Interviewer: Which surface of the target does the binder cover?

Designer: The target is a TetR family transcriptional regulator from Bacillales. The binder, a nanobody, covers a run of helices and loops in its C-terminal half, where hydrophobic side chains lie among charged ones. All structures and binding outcomes here are computed, not measured.

Interviewer: The target sequence is: MKTFESLDQEKRQRILNAAMQEFAEKGFAQASTNEIVKQAKIGKGMLFYYFKNKQTLYDYVVDYALKIVDEQFVQKIDMDNRDFIDRMHDLAKKKLACYHAHPHVFTFLASVFLNEMTLLKEDLHKRILTLQQRVQGRLYDNIDLTLFREDIDVEKALQLIQWAIEGYQQQLIQTFLAESITKMDLLPYWEEFDEYLAVLKTSFYA

The starting nanobody is: DVQLQASGGGSVQAGGSLRLSCVASQNLDNNWFLGWYRQVPGSQRERVALIFSTSTLYAGSVEGRFTISRDNAKNSIYLQMNNLKPEDSAVYYCRALNGLTYWGQGTQVTVSS

A model of the two together, with the target as the first chain:
Amino acid sequence: MKTFESLDQEKRQRILNAAMQEFAEKGFAQASTNEIVKQAKIGKGMLFYYFKNKQTLYDYVVDYALKIVDEQFVQKIDMDNRDFIDRMHDLAKKKLACYHAHPHVFTFLASVFLNEMTLLKEDLHKRILTLQQRVQGRLYDNIDLTLFREDIDVEKALQLIQWAIEGYQQQLIQTFLAESITKMDLLPYWEEFDEYLAVLKTSFYA
Amino acid sequence: DVQLQASGGGSVQAGGSLRLSCVASQNLDNNWFLGWYRQVPGSQRERVALIFSTSTLYAGSVEGRFTISRDNAKNSIYLQMNNLKPEDSAVYYCRALNGLTYWGQGTQVTVSS
Repeated sequence: MKTFESLDQEKRQRILNAAMQEFAEKGFAQASTNEIVKQAKIGKGMLFYYFKNKQTLYDYVVDYALKIVDEQFVQKIDMDNRDFIDRMHDLAKKKLACYHAHPHVFTFLASVFLNEMTLLKEDLHKRILTLQQRVQGRLYDNIDLTLFREDIDVEKALQLIQWAIEGYQQQLIQTFLAESITKMDLLPYWEEFDEYLAVLKTSFYA
Repeated sequence: DVQLQASGGGSVQAGGSLRLSCVASQNLDNNWFLGWYRQVPGSQRERVALIFSTSTLYAGSVEGRFTISRDNAKNSIYLQMNNLKPEDSAVYYCRALNGLTYWGQGTQVTVSS
């Protein structure tokens, strides 16, 4: 029996992209496997040969999308920069570059996180938590805490900076879902981000 | 609902050493900010040392003399205090933070001339 992974790469990618797009646009419940096969230019029998049902396809697509994020973003985090705010800046840029290169992954995962977290099997929940813990550990590993003001609670300052940057990123995600990320000129958003980071450094660094 | 038990304080002459211990009632992993603070009567608590993941920070007055460490297998945080000075005399409190802040009950350190 041939596995899905044994298909040629172009056909695999067509199927994955079509599935991610349909699930992102309609959600799991309303997504149509007929639309997925039509967009992927395959027969419905072929889809069900590899994926027993819609749930199995969805789970595979979630796992695939998380693998892309792990390989193209998480593993590329630069640990050598000890300046916490600069590291957060680099992380944000690499995250958006990953999503710009993989727009179907971006739109699909955004829809999962906003609307569909309760549909995930326990194993996928654990995988998401594992990725988040790896990012968290790398963000705080070997940072230069002496950059911070001496008159503040450094632990609270680190959390406030992380929350502020995450809040900005969440707002951008909403904007990018309303527009195609590949059509957008990201430079004005990076320039604005630099201004926010400057305020954070002025507020919390010595 | 984390409880922290601090111990290891005492009286010592200047130049001496003490090792403070703080045992937590539950497992503390690398997502916890852990630290030691000290307080003299009439003053606010001041940070002495903190550890998070592989990162540490020391107050300038103790750098080079004090070392913070952790032993996750024993749910414990330590402060090794060397070359103690009379101005190090204080009540020392351990602190653990992950969403909420938890304090130990304090242990007295007294350094005589």

Numbering is sequential along each chain, with no antibody scheme. Each trial changes the best design so far, the template. We begin with L100E in the binder's CDR3, where leucine has no lasting target contact. Is the variant predicted to bind worse than the template?

Designer: Yes, worse, and it finds no reliable pose. The contacts don't explain why.

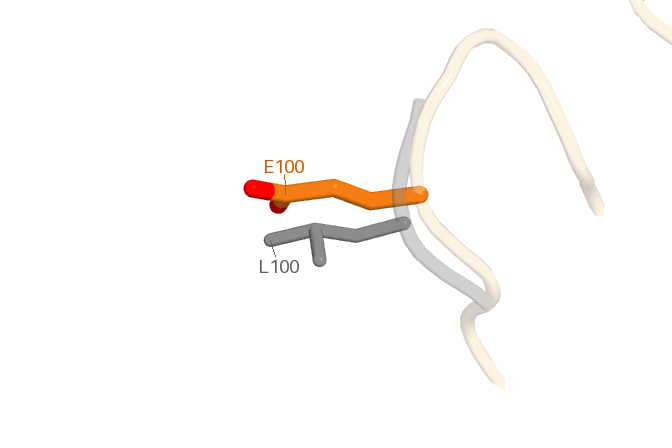
L100E, with no target residue near enough to draw; close-ups show old side chains gray, new ones orange and target residues blue. Each close-up shows one of several predicted models, with close polar atoms joined by dashes; the description keeps to bonds found in a majority of the models.

Interviewer: Next come S53Y and R95G. In CDR2, S53 grazes the target's G137, Y140 and D141. In CDR3, R95 forms salt bridges with target D153 and E155 but sits near the positive K156. Is predicted affinity enhanced?

Designer: Yes, greatly, and this becomes the template. Y53 lies against the residues serine only grazed, G95 leaves the interface, and binder F52 gains target I143 and L158. The ring may cover the surface exposed by G137, and losing arginine may relieve repulsion, but neither change can be credited alone.

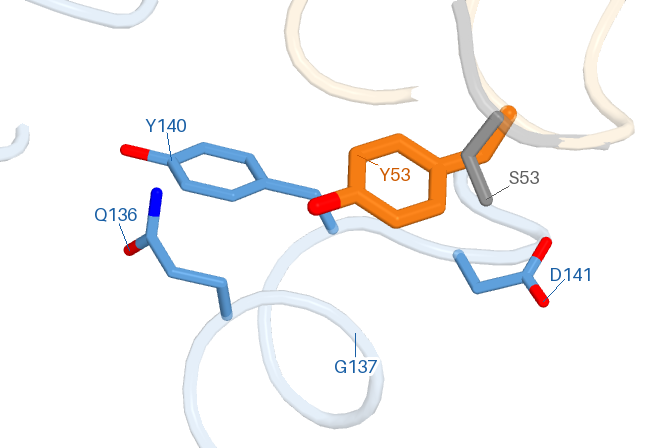
S53Y beside target Q136, G137, Y140 and D141.

Interviewer: The binder's T54 hydrogen-bonds to target D141. Would the modelled binding be better or worse after T54R?

Designer: Neither, it should be similar, so threonine stays. Arginine makes a salt bridge with D141 and touches target N142, probably trading one polar interaction for another of similar worth.

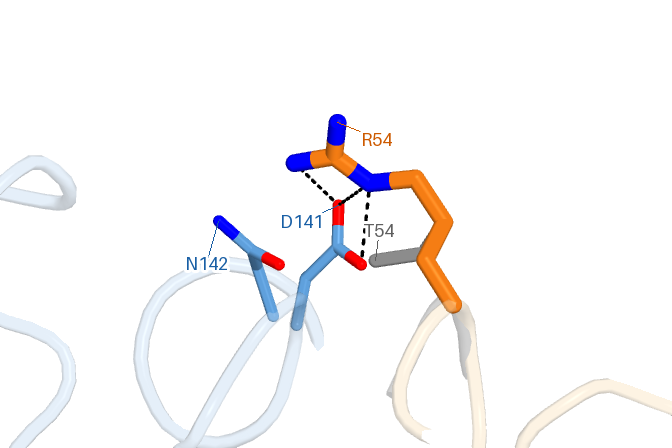
T54R with target D141 and N142.

Interviewer: Binder L57 rests against target L145 and T146. Would you expect L57K to destabilise the complex?

Designer: Yes, it is likely destabilised. Lysine still touches L145, hydrogen-bonds to the target backbone at L145 and F148, and pairs with E150. Those polar contacts apparently don't replace leucine's snug hydrophobic fit.

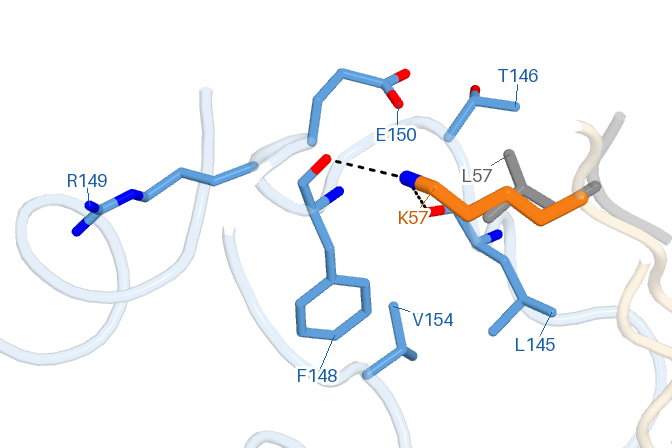
L57K among target L145, T146, F148 and E150.

Interviewer: Binder F52 contacts target Y140, I143 and L158, while Y53 covers G137, Y140 and D141. What happens in the prediction with F52W and Y53R?

Designer: Binding probably deteriorates. Tryptophan keeps the same partners. Arginine touches Y140, hydrogen-bonds to target Q136 and pairs with D141, while binder T54 loses its side-chain bond to D141. Extra bulk at 52 or the missing ring at 53 could be responsible.

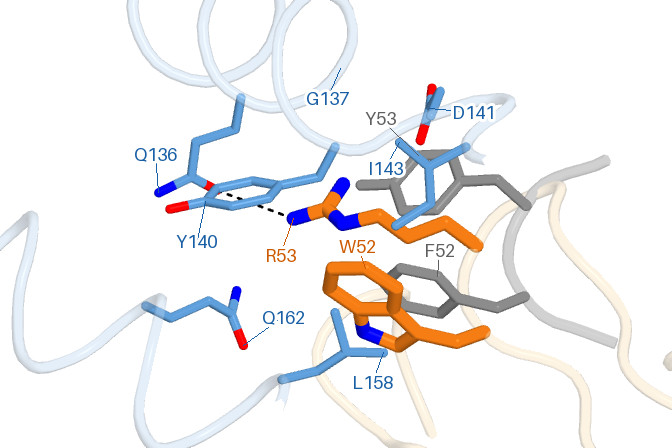
F52W and Y53R near target Q136, Y140, D141, I143 and L158.

Interviewer: Now N31Q with F52T. The binder's N31, in CDR1, hydrogen-bonds to target Q136, and F52 has those same hydrophobic partners. Is this predicted to bind worse?

Designer: Yes, far worse, with no dependable pose. Threonine probably cannot fill the ring's space, though the longer side chain at 31 may contribute.

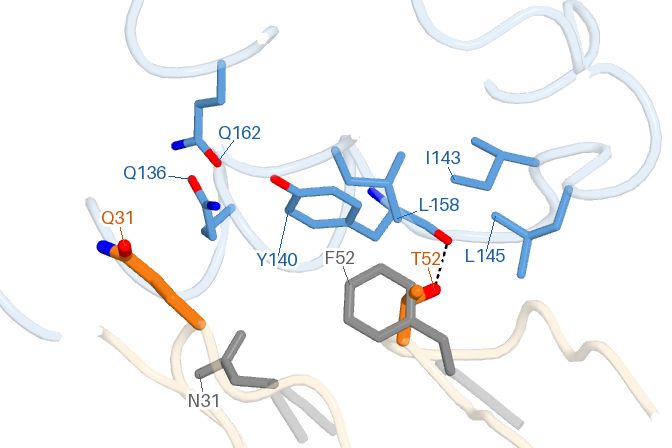
N31Q and F52T near target Q136, Y140, I143 and L158.

Interviewer: Y53G alone removes the ring lying over target G137, Y140 and D141. Does computed affinity rise?

Designer: No, it is greatly diminished. Glycine holds no steady contact with the target. This isolates position 53 and suggests that the ring's coverage matters, although glycine may also loosen the loop.

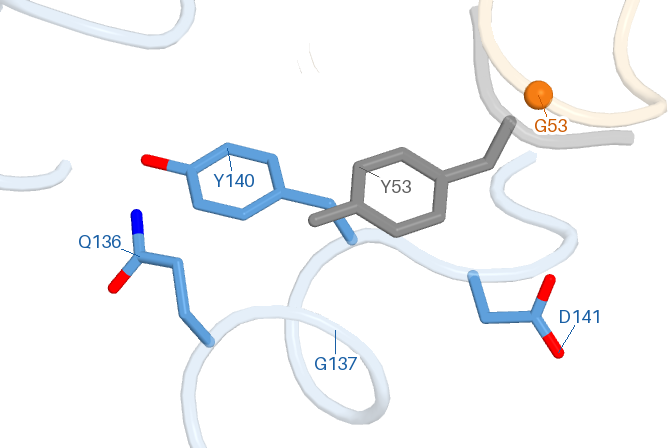
Y53G beside target Q136, G137, Y140 and D141.

Interviewer: Binder F33, in CDR1, touches target V154, E155 and L158, and Y53 still covers the G137 patch. Is binding predicted to be better or worse after F33N with Y53F?

Designer: Far worse, apparently, and the binder cannot be placed reliably. Asparagine may suit the hydrophobic neighbours poorly, but the loss of tyrosine's hydroxyl isn't tested separately.

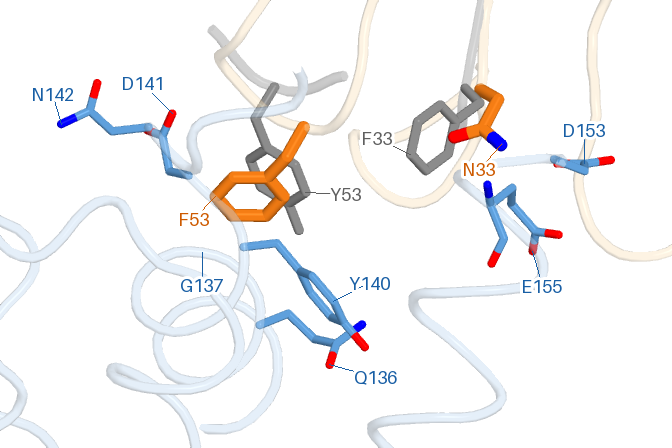
F33N and Y53F laid onto the template's pose, near target G137, Y140, D141 and E155.

Interviewer: F52Y adds a hydroxyl to the ring facing target Y140, I143 and L158. Would you expect it to destabilise the complex?

Designer: No, stability likely stays the same, and phenylalanine is kept. Tyrosine meets the same residues, so the shared ring presumably does the work.

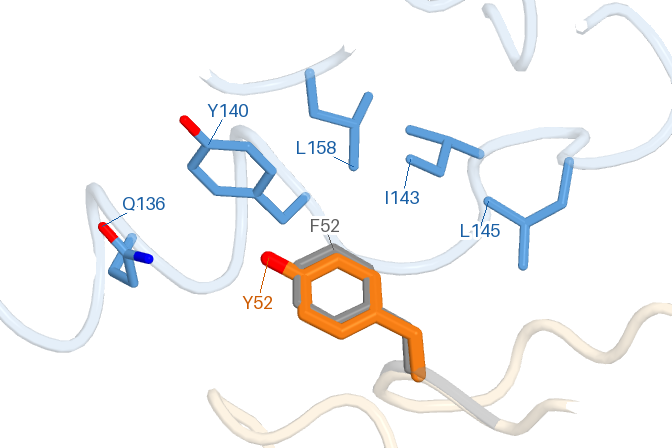
F52Y with target Y140, I143 and L158.

Interviewer: And what happens in the model with F33V, replacing the ring beside target V154, E155 and L158?

Designer: Binding probably improves, and this becomes the template. Valine keeps E155 and L158. Elsewhere, binder N31 gains a backbone hydrogen bond to target Q162, and framework Y37 hydrogen-bonds to E155. A compact hydrophobic side chain may let its neighbours settle closer.

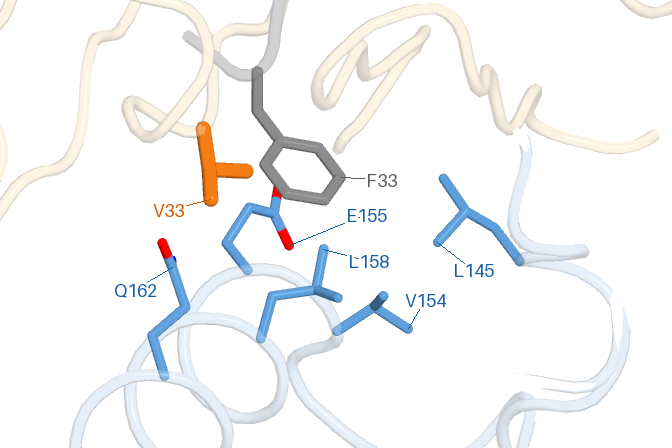
F33V with target V154, E155, L158 and Q162.

Interviewer: Next are N31Y and F52Y. N31 has that backbone bond, and F52 now touches target Q162 as well as Y140, I143 and L158. Is the variant predicted to bind worse?

Designer: Yes, far worse, with no trustworthy pose. Since F52Y was neutral, I suspect bulk at 31, but that comparison used the earlier template.

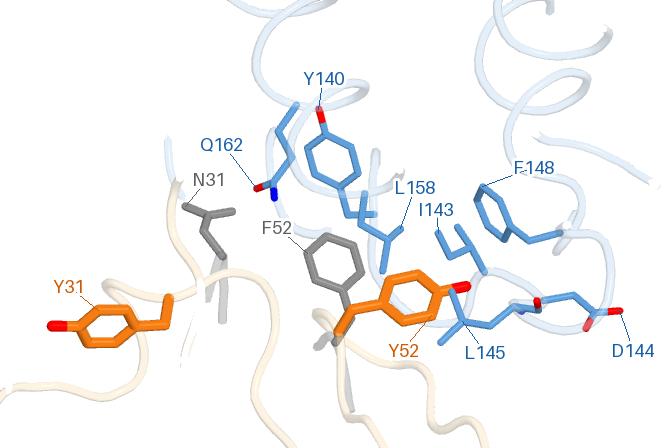
N31Y and F52Y laid onto the template's pose, near target Y140, I143, L158 and Q162.

Interviewer: Consider F52H with Y53W. F52 has the contacts just described, and Y53 spans target Q136, G137, Y140 and D141. Is predicted affinity enhanced?

Designer: No, it is sharply diminished. Tryptophan retains tyrosine's partners, but histidine keeps only Y140, and N31 loses its bond to Q162. That points toward the smaller, more polar ring at 52, without clearing tryptophan.

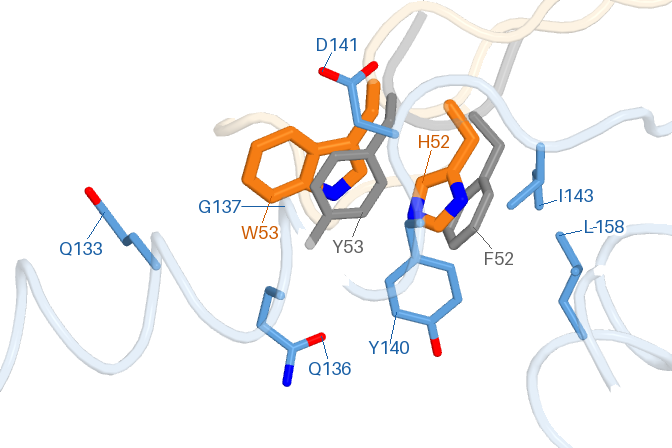
F52H and Y53W near target G137, Y140, D141, I143 and L158.

Interviewer: Binder V33 touches target E155 and L158. Would the model have it binding better or worse after V33L?

Designer: Worse, apparently. Leucine keeps only L158, while binder N31 loses Q162, L50 loses V154 and F52 loses L158. As with phenylalanine, a side chain larger than valine seems to hold its neighbours off the target.

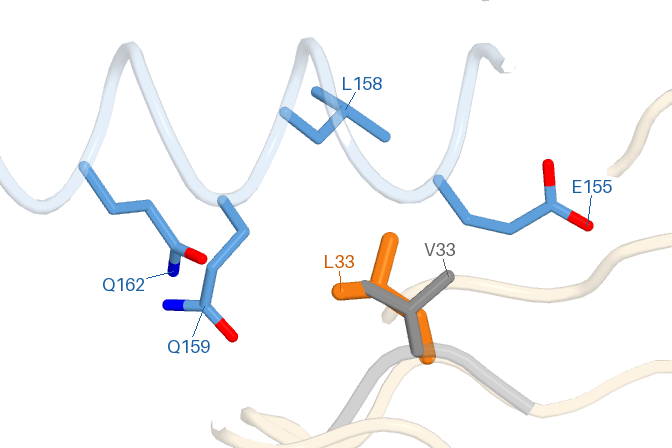
V33L with target E155, L158, Q159 and Q162.

Interviewer: Would you expect F52Y with Y53S to destabilise the complex? The original rings lie on either side of target Y140, one toward L158 and one toward G137.

Designer: Yes, it is likely much less stable, and no convincing pose emerges. Serine is the likelier cause, given glycine's result at 53 and the earlier tolerance of F52Y, though it isn't isolated here.

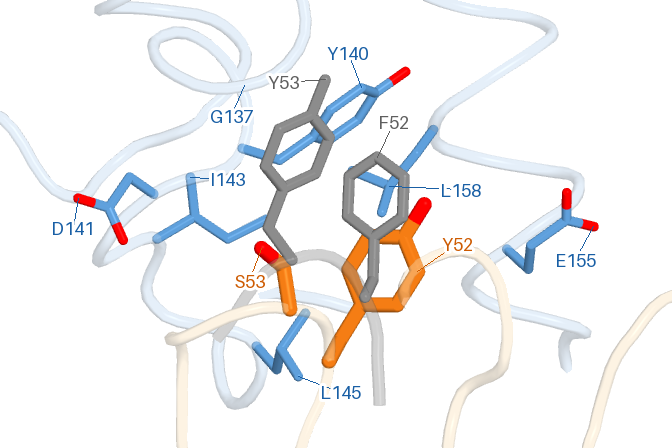
F52Y and Y53S near target G137, Y140, D141, I143 and L158.

Interviewer: In CDR3, the backbone of G99 hydrogen-bonds to target Q159. What happens to predicted binding with G99L?

Designer: It probably deteriorates a great deal. Leucine reaches target W163, but the Q159 bond disappears, and binder N31 switches from Q162 to Q136. Glycine may allow a backbone shape or close approach that leucine prevents.

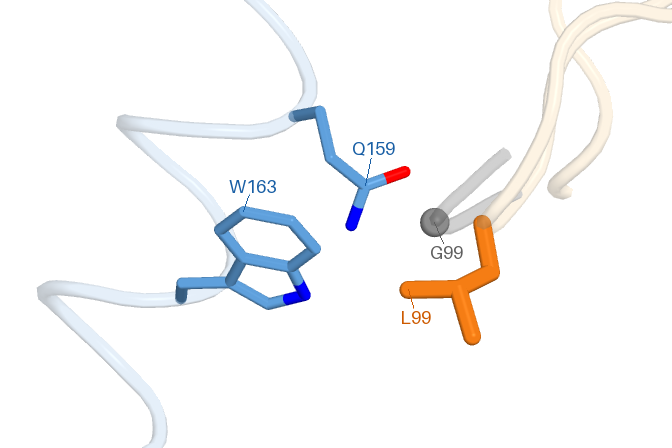
G99L with target Q159 and W163.

Interviewer: Then N31F with Y53N, changing the residue bonded to target Q162 and the ring over G137. Is this predicted to bind worse?

Designer: Yes, far worse, and the pose is uncertain. Crowding at 31 and lost coverage at 53 are both plausible, and this trial can't separate them.

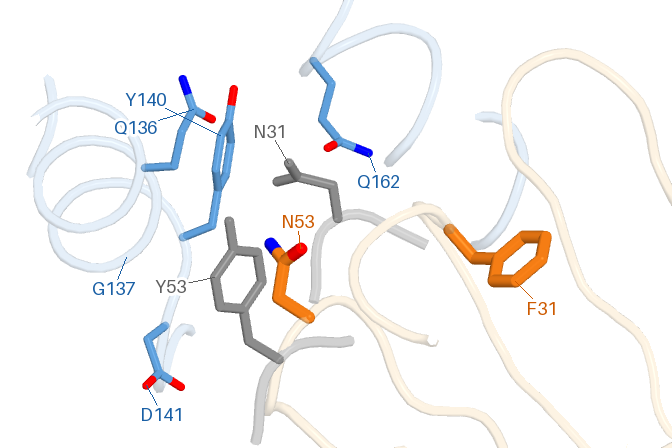
N31F and Y53N laid onto the template's pose, near target Q136, G137, Y140, D141 and Q162.

Interviewer: Binder L57 now contacts target L145, T146 and V154. Does L57F enhance computed affinity?

Designer: No, it falls steeply, with no reliable placement. Taken with lysine's result, this suggests the site needs leucine's shape as well as its hydrophobicity.

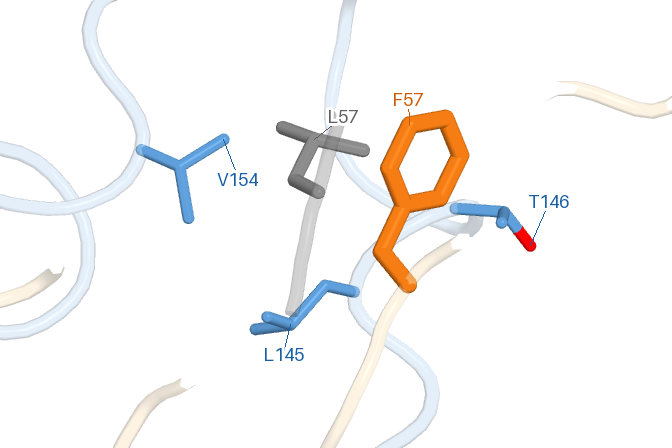
L57F with target L145, T146 and V154.

Interviewer: Binder L50, in CDR2, sits against target V154 and E155. Would predicted binding be better or worse after L50Y?

Designer: Much worse, apparently, and the model settles on no clear pose. A rigid ring may be too large for that space.

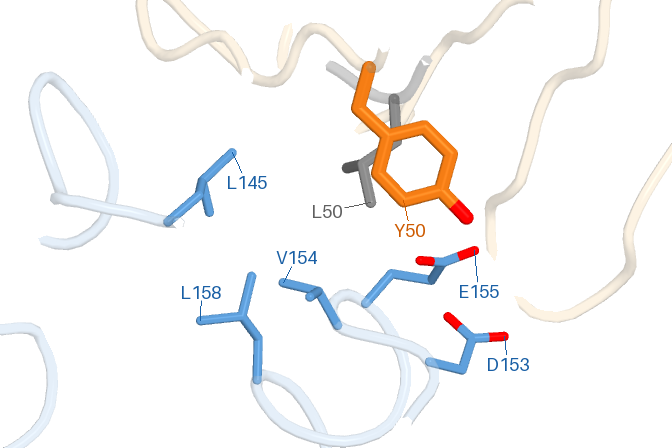
L50Y near target L145, V154, E155 and L158.

Interviewer: Which design comes out best overall?

Designer: The one carrying F33V, S53Y and R95G. It is predicted to bind far better than the start, with a confidently modelled interface.

Its sequence is: DVQLQASGGGSVQAGGSLRLSCVASQNLDNNWVLGWYRQVPGSQRERVALIFYTSTLYAGSVEGRFTISRDNAKNSIYLQMNNLKPEDSAVYYCGALNGLTYWGQGTQVTVSS

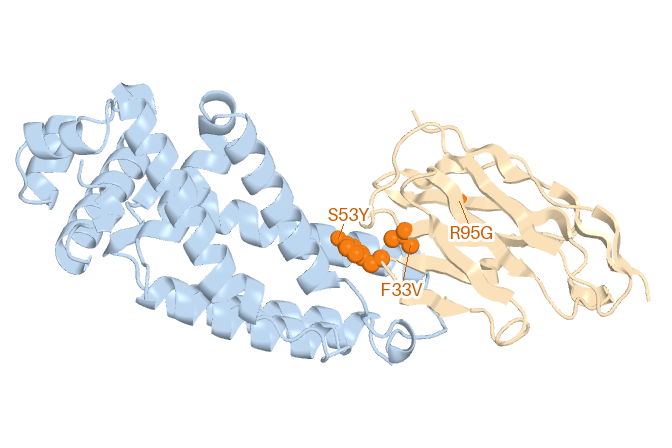
The final complex, with the target pale blue, the binder pale orange and side chains that differ from the start as orange spheres.

Interviewer: So what does this target want from a binder?

Designer: The predictions favor a closely fitted CDR2. That means phenylalanine at 52, or perhaps tyrosine, against target Y140, I143 and L158, and tyrosine at 53 over G137. Leucines at 50 and 57 suit the surface around target L145 and V154, and a compact valine at 33 suits L158.

Polar contacts surround these. Binder T54 bonds to target D141, where arginine does about as well, S55 bonds to the target backbone, and framework Y37 and R47 engage E155. The backbones of binder N31 and G99 reach target Q162 and Q159.

The predictions argue against rings at 50 or 57, anything larger than valine at 33, leucine at 99, glutamate at 100 and stripping the ring from 53. Less certainly, since those changes came in pairs, they discourage bulk at 31 and small polar residues at 52. New salt bridges alone bring no predicted gain in these trials, so shape and hydrophobic fit appear to come first.